Changes to a nanobody against bacterial acylphosphatase

The target is a bacterial acylphosphatase: MEKWHYLIKGKVQGVGFRWYVLNIARRIGISGWVKNLPDGRVEIVAESEPEQLELFTENIKKGHLGQNIYQINIEKAPATGKFKDFNISFS

The starting nanobody, numbered sequentially along its chain, is: EVQLVESGGGLVQPGRSLTLSCAASGFTFSKYAMGWYRQAPGKQRELVALIYRSLTAYADSVKGRFTISRDNAKNSIYLQMNSLRPEDTALYYCAKDSTTGGDFGEGSALYWGQGTQVTVSS

Folding the sequences together gives this model.
């Protein structure tokens, strides 16, 4: 189990991108959260097996809002195990 | 003019259930994120549940107990509240996002209803 920390640049706020990520995460079974940052980026914390995290990342890129993404930065660490599901972070 | 009218509040014993309703008018209902907020006396208004199209999100304090749903034919959202606790006592507000982008108060304004009181007490 790993924790992947995403910073996503693009036309990714105001377009339903967090809900797009939420839907993909729940279909695959990813735990964690997604939120908008004040600087216009979207932040994701995702925990699962590395194979599932790769599938999650590929689905984000391939789906209908993937063309809105200019850059994805990912930092990987061991999972914390503290997330039971995937949600939108409210702040 | 956007109008949001909550109903279904009341006094109930701990462990019981209530269903809140919010009837909406003045906008194309299906295109907007909507949700429930609540405000207990002396506290800040806090998010309870959101719905956008068919997707839902919940505050940690209510997950597994509360369910938000929507009926586009009736221009309404609902909050099913099960296993109610004294700490769920609050004025419950229906909220509508001002945009269709799903930001729901994070860079967009919210429209509010008048609220419906839920009191959970022995």
């Amino acid at each position: 189990m790993e924790k992947w920390h995403y910073l996503i640049k693009g036309k990714v706020q105001g377009v339903g991108f967090r809900w797009y990520v939420l839907n993909i995460a729940r279909r695959i079974g990813i735990s964690g959260w997604v939120k908008n940052l004040p600087d216009g980026r979207v932040e994701i914390v995702a925990e699962s097996e590395p194979e599932q995290l790769e599938l999650f990342t590929e689905n984000i890129k391939k789906g209908h809002l993937g063309q809105n993404i200019y850059q994805i930065n990912i930092e990987k660490a061991p999972a914390t195990g503290k997330f039971k599901d995937f949600n939108i972070s409210f702040s | 003019e956007v109008q949001l009218v909550e109903s279904g509040g009341g006094l109930v014993q701990p462990g019981r259930s209530l269903t809140l309703s919010c009837a909406a008018s003045g906008f194309t209902f299906s295109k907007y994120a909507m949700g429930w907020y609540r405000q207990a006396p002396g506290k800040q208004r806090e998010l309870v549940a959101l719905i956008y199209r068919s997707l839902t999100a919940y505050a940690d304090s209510v997950k597994g107990r509360f369910t938000i749903s929507r009926d586009n034919a009736k221009n309404s959202i609902y909050l099913q509240m099960n296993s109610l606790r004294p700490e769920d006592t609050a004025l419950y507000y229906c909220a509508k996002d001002s945009t269709t982008g799903g930001d729901f108060g994070e860079g967009s304004a919210l429209y509010w209803g008048q609220g419906t009181q839920v009191t959970v007490s022995s």

All structures, and all verdicts on whether a change strengthens, weakens or preserves binding, are computed rather than measured.

1. Problem: In the nanobody's CDR3 loop, what follows from changing Gly101 to Pro and Asp103 to Gly? Solution: The mutant is predicted to bind more weakly, so the starting design stays. Originally, Gly101 makes a backbone hydrogen bond with target Gly16, while Asp103 bonds to the backbone of target Gly14 and forms a salt bridge with target Arg18. The mutant cannot be placed reliably on the target. Proline's rigidity or the missing carboxylate could be responsible.

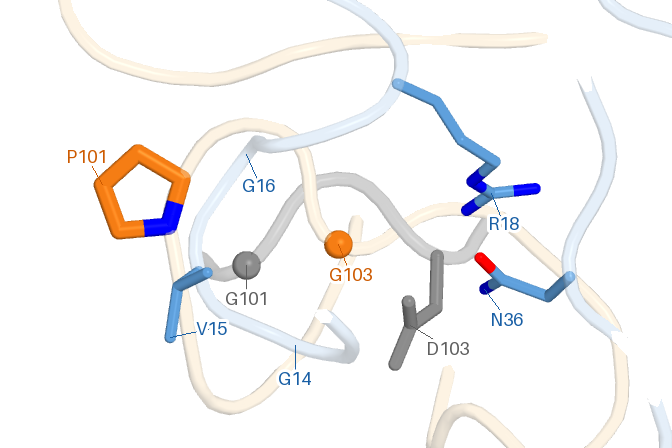
Gly101 to Pro and Asp103 to Gly are shown near target Gly14, Gly16 and Arg18, with old side chains gray, new ones orange and target residues blue. In every panel, a dashed line is a polar contact in that particular model; the text goes by what most predictions agree on, which may be fewer bonds.

2. Problem: How does Gly105 to Asp, also in CDR3, compare with the starting design? Solution: It is predicted to improve binding greatly and becomes the best design so far. Gly105 has no stable contact, whereas Asp105 grazes target Gly14, Arg18 and Asn36. Binder Ala33 and Asp103 gain packing against target Trp19, although hydrogen bonds to target Gly14 and Gly16 disappear, as does binder Glu106's salt bridge. An acid plausibly suits the surroundings of the target's positive Arg18, but such light contacts hardly explain so large a gain.

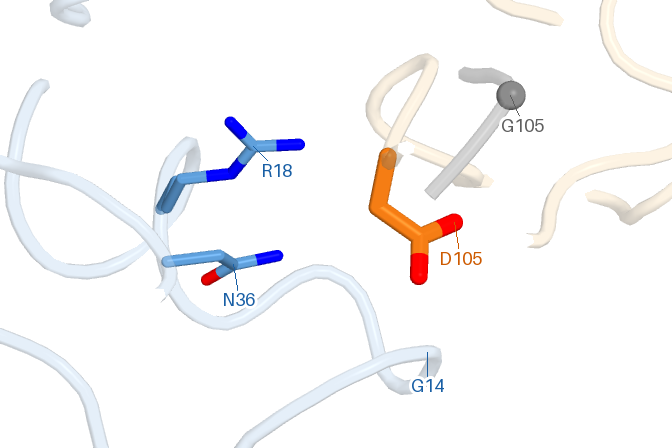
Gly105 to Asp is shown near target Gly14, Arg18 and Asn36, with the old binder laid onto the new pose.

3. Problem: With Asp105 carried forward, what does Tyr52 to Arg do in CDR2? Solution: This change is expected to hurt and is set aside. Both side chains lie against target Trp19, but binder Ala33 loses its contact with that ring. Binder Asp103 also trades its packing and salt bridge with target Arg18 for contacts with target Gly14 and Val15. The cost may lie in this rearrangement.

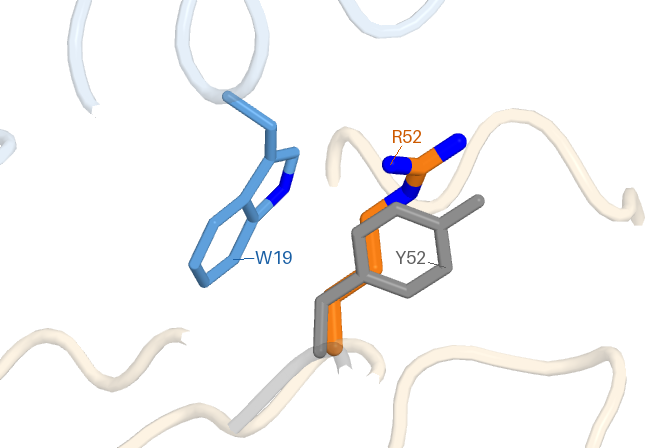
Tyr52 to Arg is shown beside target Trp19.

4. Problem: What happens when Tyr52 to Arg comes together with Gly101 to Tyr? Solution: The pair outperforms the best design so far in silico, and both changes are kept. Gly101 only brushes target Gly16 and Trp19, whereas Tyr101 rests against target Val15. Binder Asp103 gives up its salt bridge and gains hydrogen bonds to the backbone of target Val15 and Gly16. Since Arg52 alone underperforms, the benefit appears to come from Tyr101, perhaps because its ring covers the nonpolar valine.

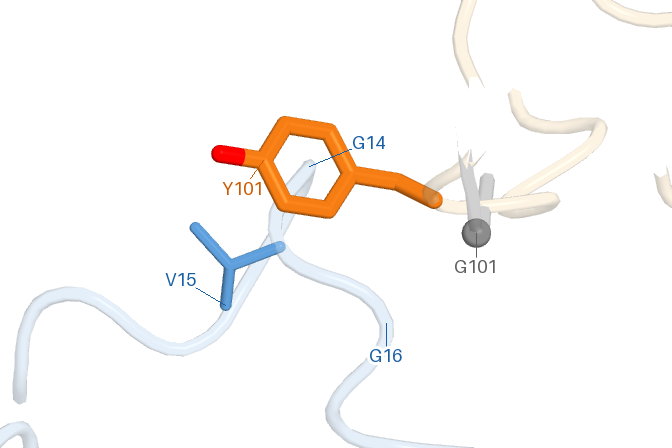
Gly101 to Tyr is shown with target Gly14, Val15 and Gly16.

5. Problem: The best design so far carries Arg52, Tyr101 and Asp105. How does it respond to Ala57 to Ile in CDR2? Solution: Weaker binding is predicted, so alanine stays. Ala57 sits against target Ile88 and Phe90, and isoleucine additionally reaches target Trp19 and Asn87. Binder Asp103 and Asp105 even gain salt bridges to target Arg18. These added contacts do not explain the decline, though a branched side chain may crowd the site.

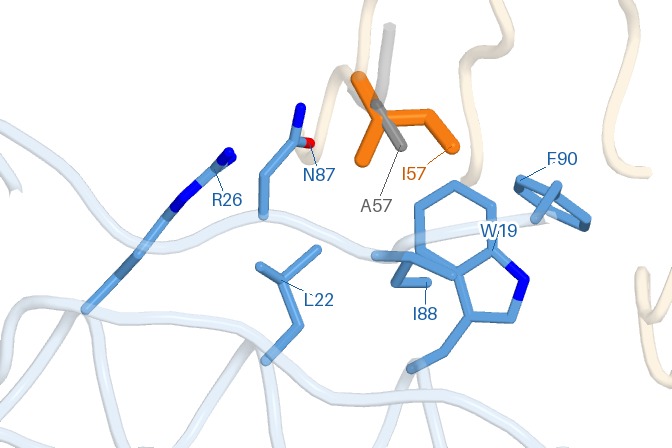
Ala57 to Ile is shown among target Trp19, Asn87, Ile88 and Phe90.

6. Problem: What is the effect of Arg52 to Phe with Asp105 to Gly? Solution: Together they are predicted to impair binding severely. Phe52 keeps the contact with target Trp19, but Gly105 loses the aspartate's hydrogen bond to target Asn36. Binder Glu106 engages target Asn36 and Arg18 instead, apparently without compensating. Mutant 2 makes the removal of Asp105 the likelier cause, although phenylalanine may contribute.

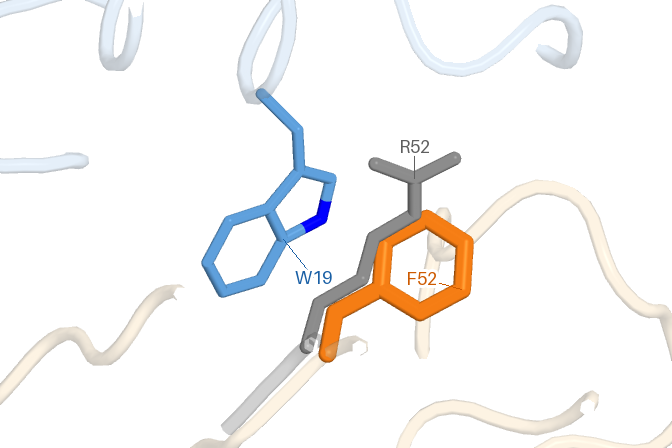
Arg52 to Phe is shown beside target Trp19.

7. Problem: How does the design fare with Phe104 to Trp in CDR3? Solution: It underperforms by a wide margin in silico. Phe104 has no lasting contact with the target, and tryptophan only skims target Arg18. Neighbouring binder Asp103 gains a salt bridge to that arginine and a hydrogen bond to target Gly14. The contacts leave the loss unexplained; the larger ring might disturb the loop's own shape.

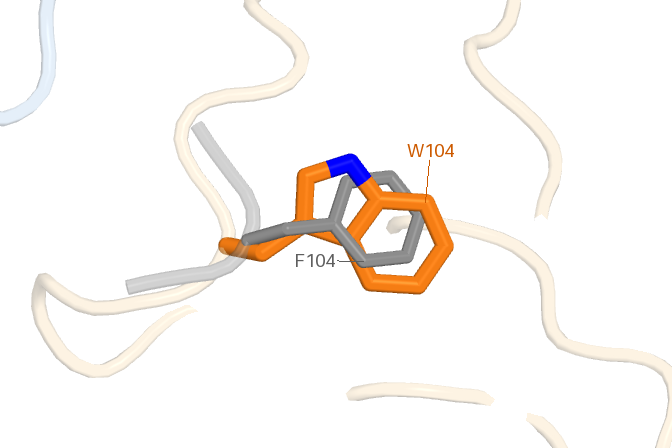
Phe104 to Trp is shown with no target residue close enough to be drawn.

8. Problem: What comes of Leu50 to Phe in CDR2 with Asp103 to Asn in CDR3? Solution: The mutant is predicted to bind far more weakly. Leu50 normally touches target Trp19 and Phe90, and Asp103 hydrogen-bonds to the backbone of target Val15 and Gly16. No trustworthy arrangement emerges for the mutant. Phenylalanine may be too bulky, or neutral asparagine a poorer partner for backbone NH groups, but the effects cannot be separated.

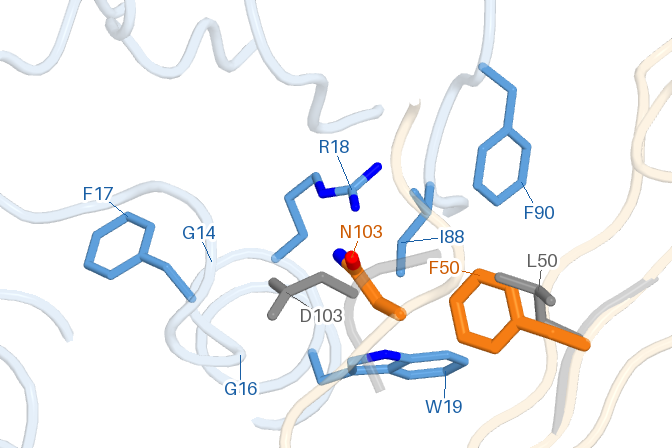
Leu50 to Phe and Asp103 to Asn are laid onto the earlier design's pose, near target Gly16, Arg18, Trp19 and Phe90.

9. Problem: What do Tyr101 to Leu and Gly102 to Ala do within CDR3? Solution: They are expected to hurt considerably. Leu101 gives up the packing against target Val15 and makes only glancing contact with target Gly14 and Gly16. Ala102 retains the backbone hydrogen bond to target Trp19 and adds packing there, but binder Asp103 loses its bond to target Val15. A looser fit around that valine, from either change, is a plausible cause.

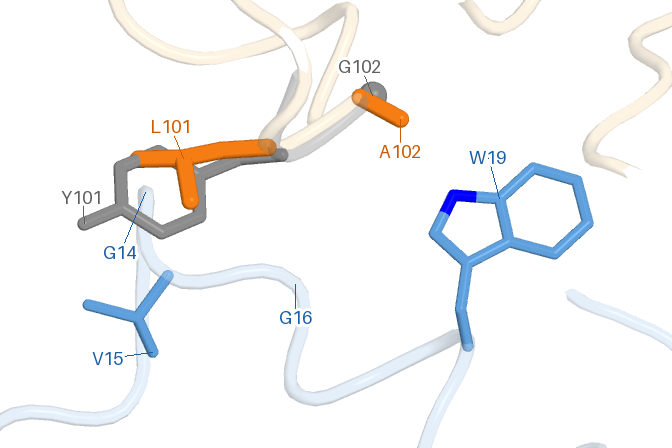
Tyr101 to Leu and Gly102 to Ala are shown with target Gly14, Val15, Gly16 and Trp19.

10. Problem: How do Ile51 to Ala and Ala57 to Phe, both in CDR2, affect the design? Solution: Predicted binding falls sharply. Position 51 loses its faint contact with target Trp19, while Phe57 meets target Ile88 and Phe90 as alanine does. The backbone hydrogen bond from binder Tyr58 to target Asn87 disappears. The large ring may displace this stretch of backbone, or trimming Ile51 may deprive CDR2 of internal support.

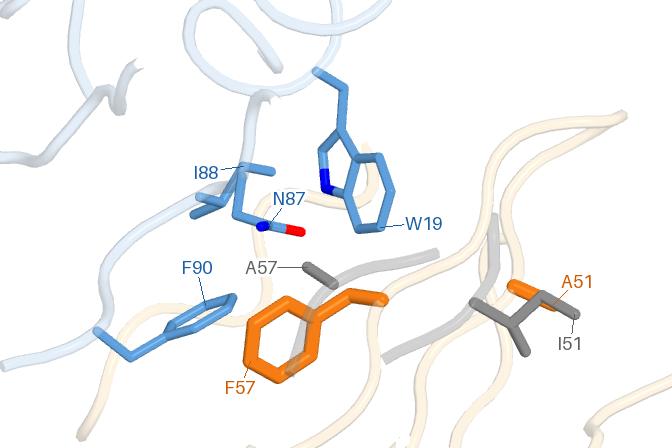
Ile51 to Ala and Ala57 to Phe are shown with target Trp19, Asn87, Ile88 and Phe90.

11. Problem: What results from Arg52 to Tyr combined with Asp103 to Gly? Solution: The combination is predicted to impair binding. Tyr52 still lies against target Trp19. Gly103, however, loses the aspartate's contacts with target Gly14, Val15 and Gly16 and scarcely reaches target Arg18. Binder Tyr101 picks up contacts with those glycines, and binder Asp105 forms a salt bridge to the arginine, but these seem not to replace what Asp103 supplies.

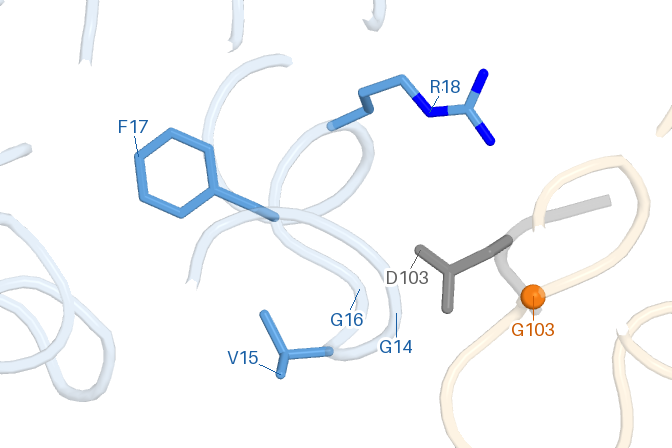
Asp103 to Gly is shown beside the target segment from Gly14 to Arg18.

12. Problem: Where do Tyr101 to Gly and Asp105 to Gly leave the design? Solution: It underperforms heavily in silico. Gly101 regains its backbone hydrogen bond with target Gly16, but the packing against target Val15 and the bond from position 105 to target Asn36 both vanish. Binder Ala57 also loses touch with target Phe90. The result agrees with mutants 2 and 4, which introduced the side chains removed here.

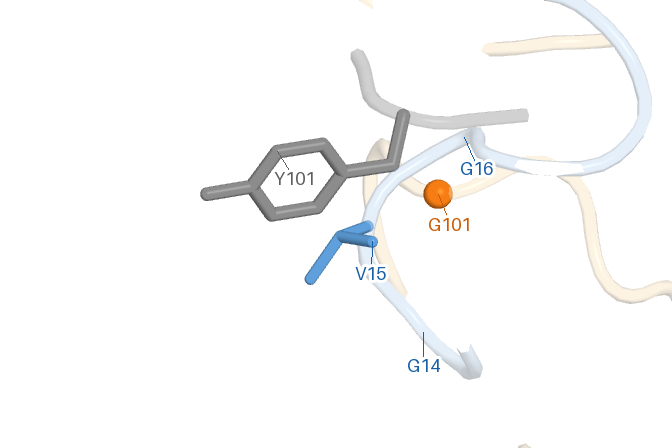
Tyr101 to Gly is shown with target Gly14, Val15 and Gly16.

13. Problem: What does Leu50 to Asp do in CDR2? Solution: Much weaker binding is predicted. Leucine lies against the aromatic rings of target Trp19 and Phe90, and with aspartate the nanobody has no dependable modelled position. A short, charged side chain probably sacrifices that hydrophobic packing and is costly to strip of water.

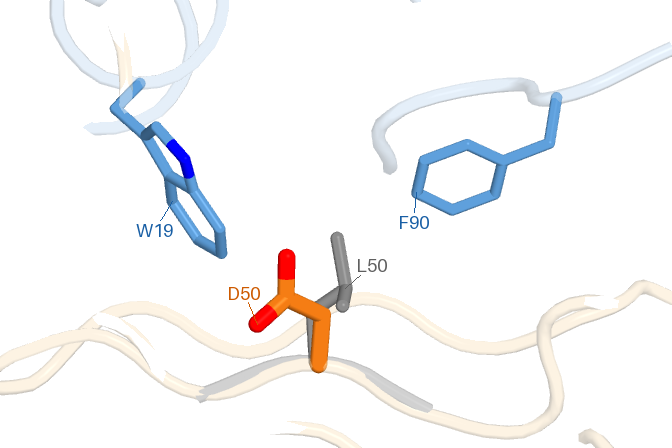
Leu50 to Asp is laid onto the earlier design's pose beside target Trp19 and Phe90.

14. Problem: How does a mutant with Tyr101 to Lys and Asp105 to Gly perform? Solution: These changes are expected to hurt a great deal. Lys101 packs against target Gly14 and Val15, but Gly105 makes no bond to target Asn36, and binder Asp103 loses its bonds to target Val15 and Gly16. New salt bridges from binder Asp103 and Glu106 to target Arg18 do not rescue the mutant. With Asp105 also gone, lysine's own effect is uncertain.

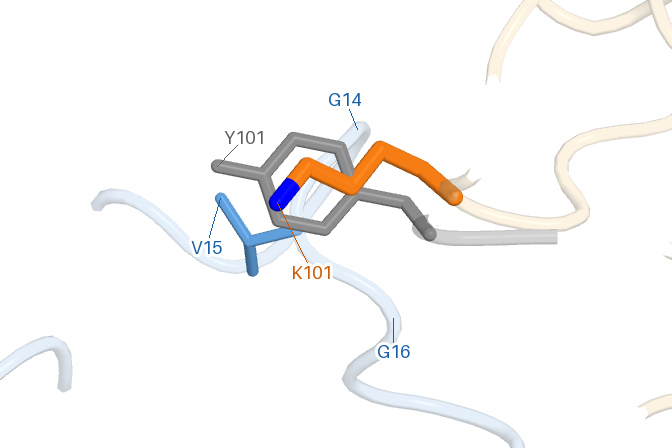
Tyr101 to Lys is shown with target Gly14, Val15 and Gly16.

15. Problem: What follows from Tyr101 to Phe together with Phe104 to Lys? Solution: The pair is predicted to impair binding greatly. Phe101 keeps the contact with target Val15 and adds others with target Gly16 and Trp19. Lys104 just reaches target Arg18, and binder Asp103 loses its backbone hydrogen bond to that residue. Repulsion between the positive charges is possible, as is a structural role for Phe104 or the tyrosine hydroxyl.

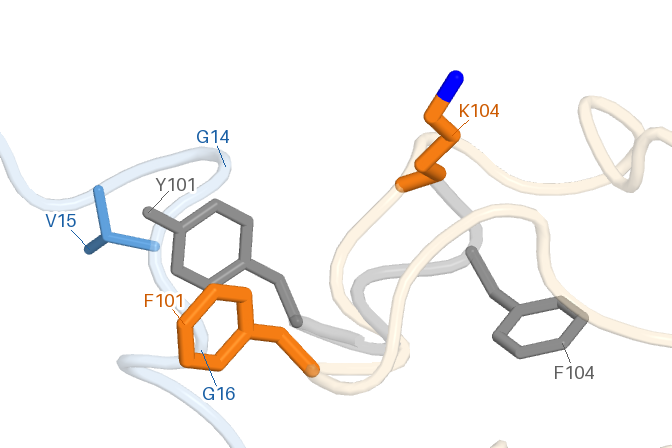
Tyr101 to Phe and Phe104 to Lys are shown with target Gly14, Val15 and Gly16.

16. Problem: What is the outcome of Thr56 to Ala in CDR2 with Asp103 to Tyr in CDR3? Solution: In silico, the mutant falls far behind the best design so far. Thr56 ordinarily hydrogen-bonds through its backbone to target Arg26, and Asp103 fits against target Gly14, Val15 and Gly16. The mutant's placement is too uncertain to assign contacts. Alanine could in principle keep a backbone bond, so bulky Tyr103 is the stronger suspect, though it is not tested alone.

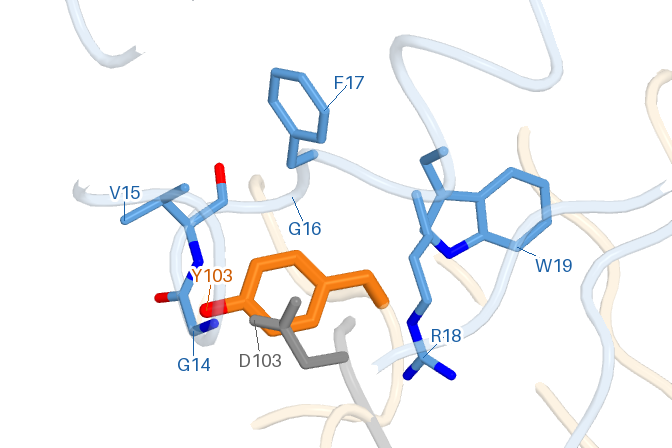
Asp103 to Tyr is shown beside the target segment from Gly14 to Trp19.

17. Problem: How does the design respond to Ile51 to Tyr in CDR2 and Gly102 to Arg in CDR3? Solution: It is predicted to bind much more weakly. Tyr51 makes no persistent target contact, and position 102 exchanges its hydrogen bond to target Trp19 for one to target Gly14. Binder Tyr101 and Asp103 both lose their contacts with target Val15. This suggests that CDR3 shifts to accommodate arginine, although Tyr51 may share the blame.

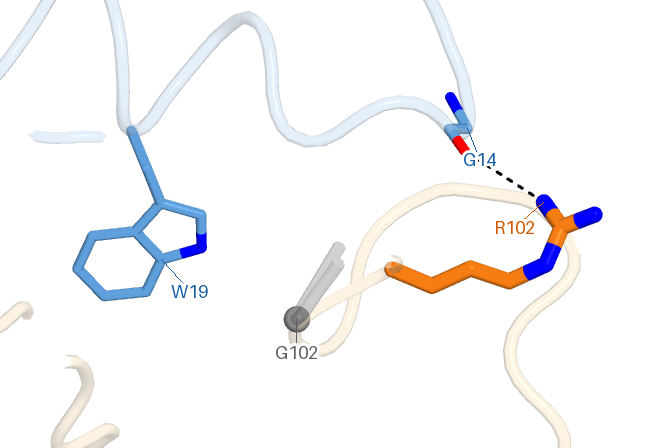
Gly102 to Arg is shown with target Gly14 and Trp19.

18. Problem: What does Leu50 to Ile do in CDR2? Solution: Predicted binding is essentially unchanged, and leucine stays. Isoleucine meets the same target residues, Trp19 and Phe90, while binder Lys63 gains packing against target Asn87. An aliphatic side chain of the same size appears to serve about equally well.

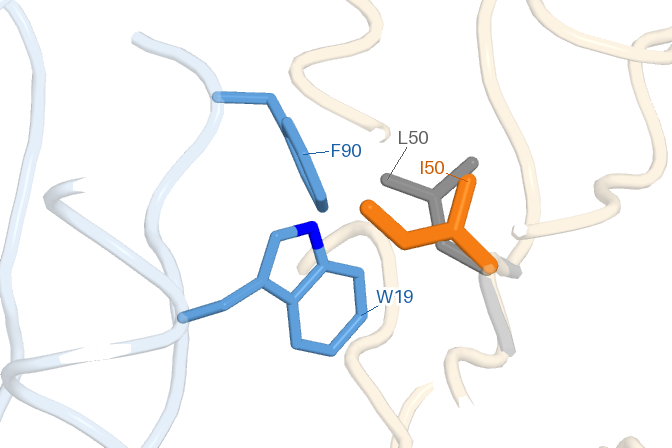
Leu50 to Ile is shown beside target Trp19 and Phe90.

The best design overall is mutant 4, which carries Tyr52 to Arg, Gly101 to Tyr and Gly105 to Asp. Its interface is modelled with confidence, and it is predicted to bind far more tightly than the starting nanobody.

Its sequence is: EVQLVESGGGLVQPGRSLTLSCAASGFTFSKYAMGWYRQAPGKQRELVALIRRSLTAYADSVKGRFTISRDNAKNSIYLQMNSLRPEDTALYYCAKDSTTYGDFDEGSALYWGQGTQVTVSS

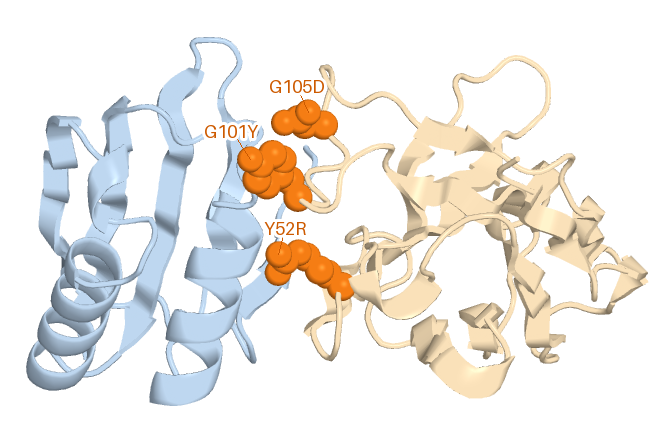
The whole final complex is shown with the target pale blue, the binder pale orange and the side chains that differ from the start as orange spheres.

The predictions favor a binder that covers target Trp19 and Phe90 with modestly sized nonpolar side chains: leucine or isoleucine at binder position 50 and alanine at 57, supported by Leu47 and Leu55. Binder Arg52 also lies against the tryptophan, but is no improvement by itself. Around this patch, the backbones of binder Thr56 and Tyr58 bond to target Arg26 and Asn87, and binder Lys63 pairs with target Asp85.

In CDR3, they favor Tyr101 against target Val15, a small Gly102 bonding to target Trp19, Asp103 facing the backbone of target Val15 and Gly16, and Asp105 within reach of target Asn36. The support for Gly102 and Asp103 comes only from paired changes. Binder Phe104 seems worth keeping despite its lack of stable target contact.

The predictions argue against an acid at binder position 50, extra bulk at 57, tryptophan at 104 and removal of either of these aspartates. Extra salt bridges to target Arg18 are a poor guide, since several mutants gain them and are still predicted to bind more weakly.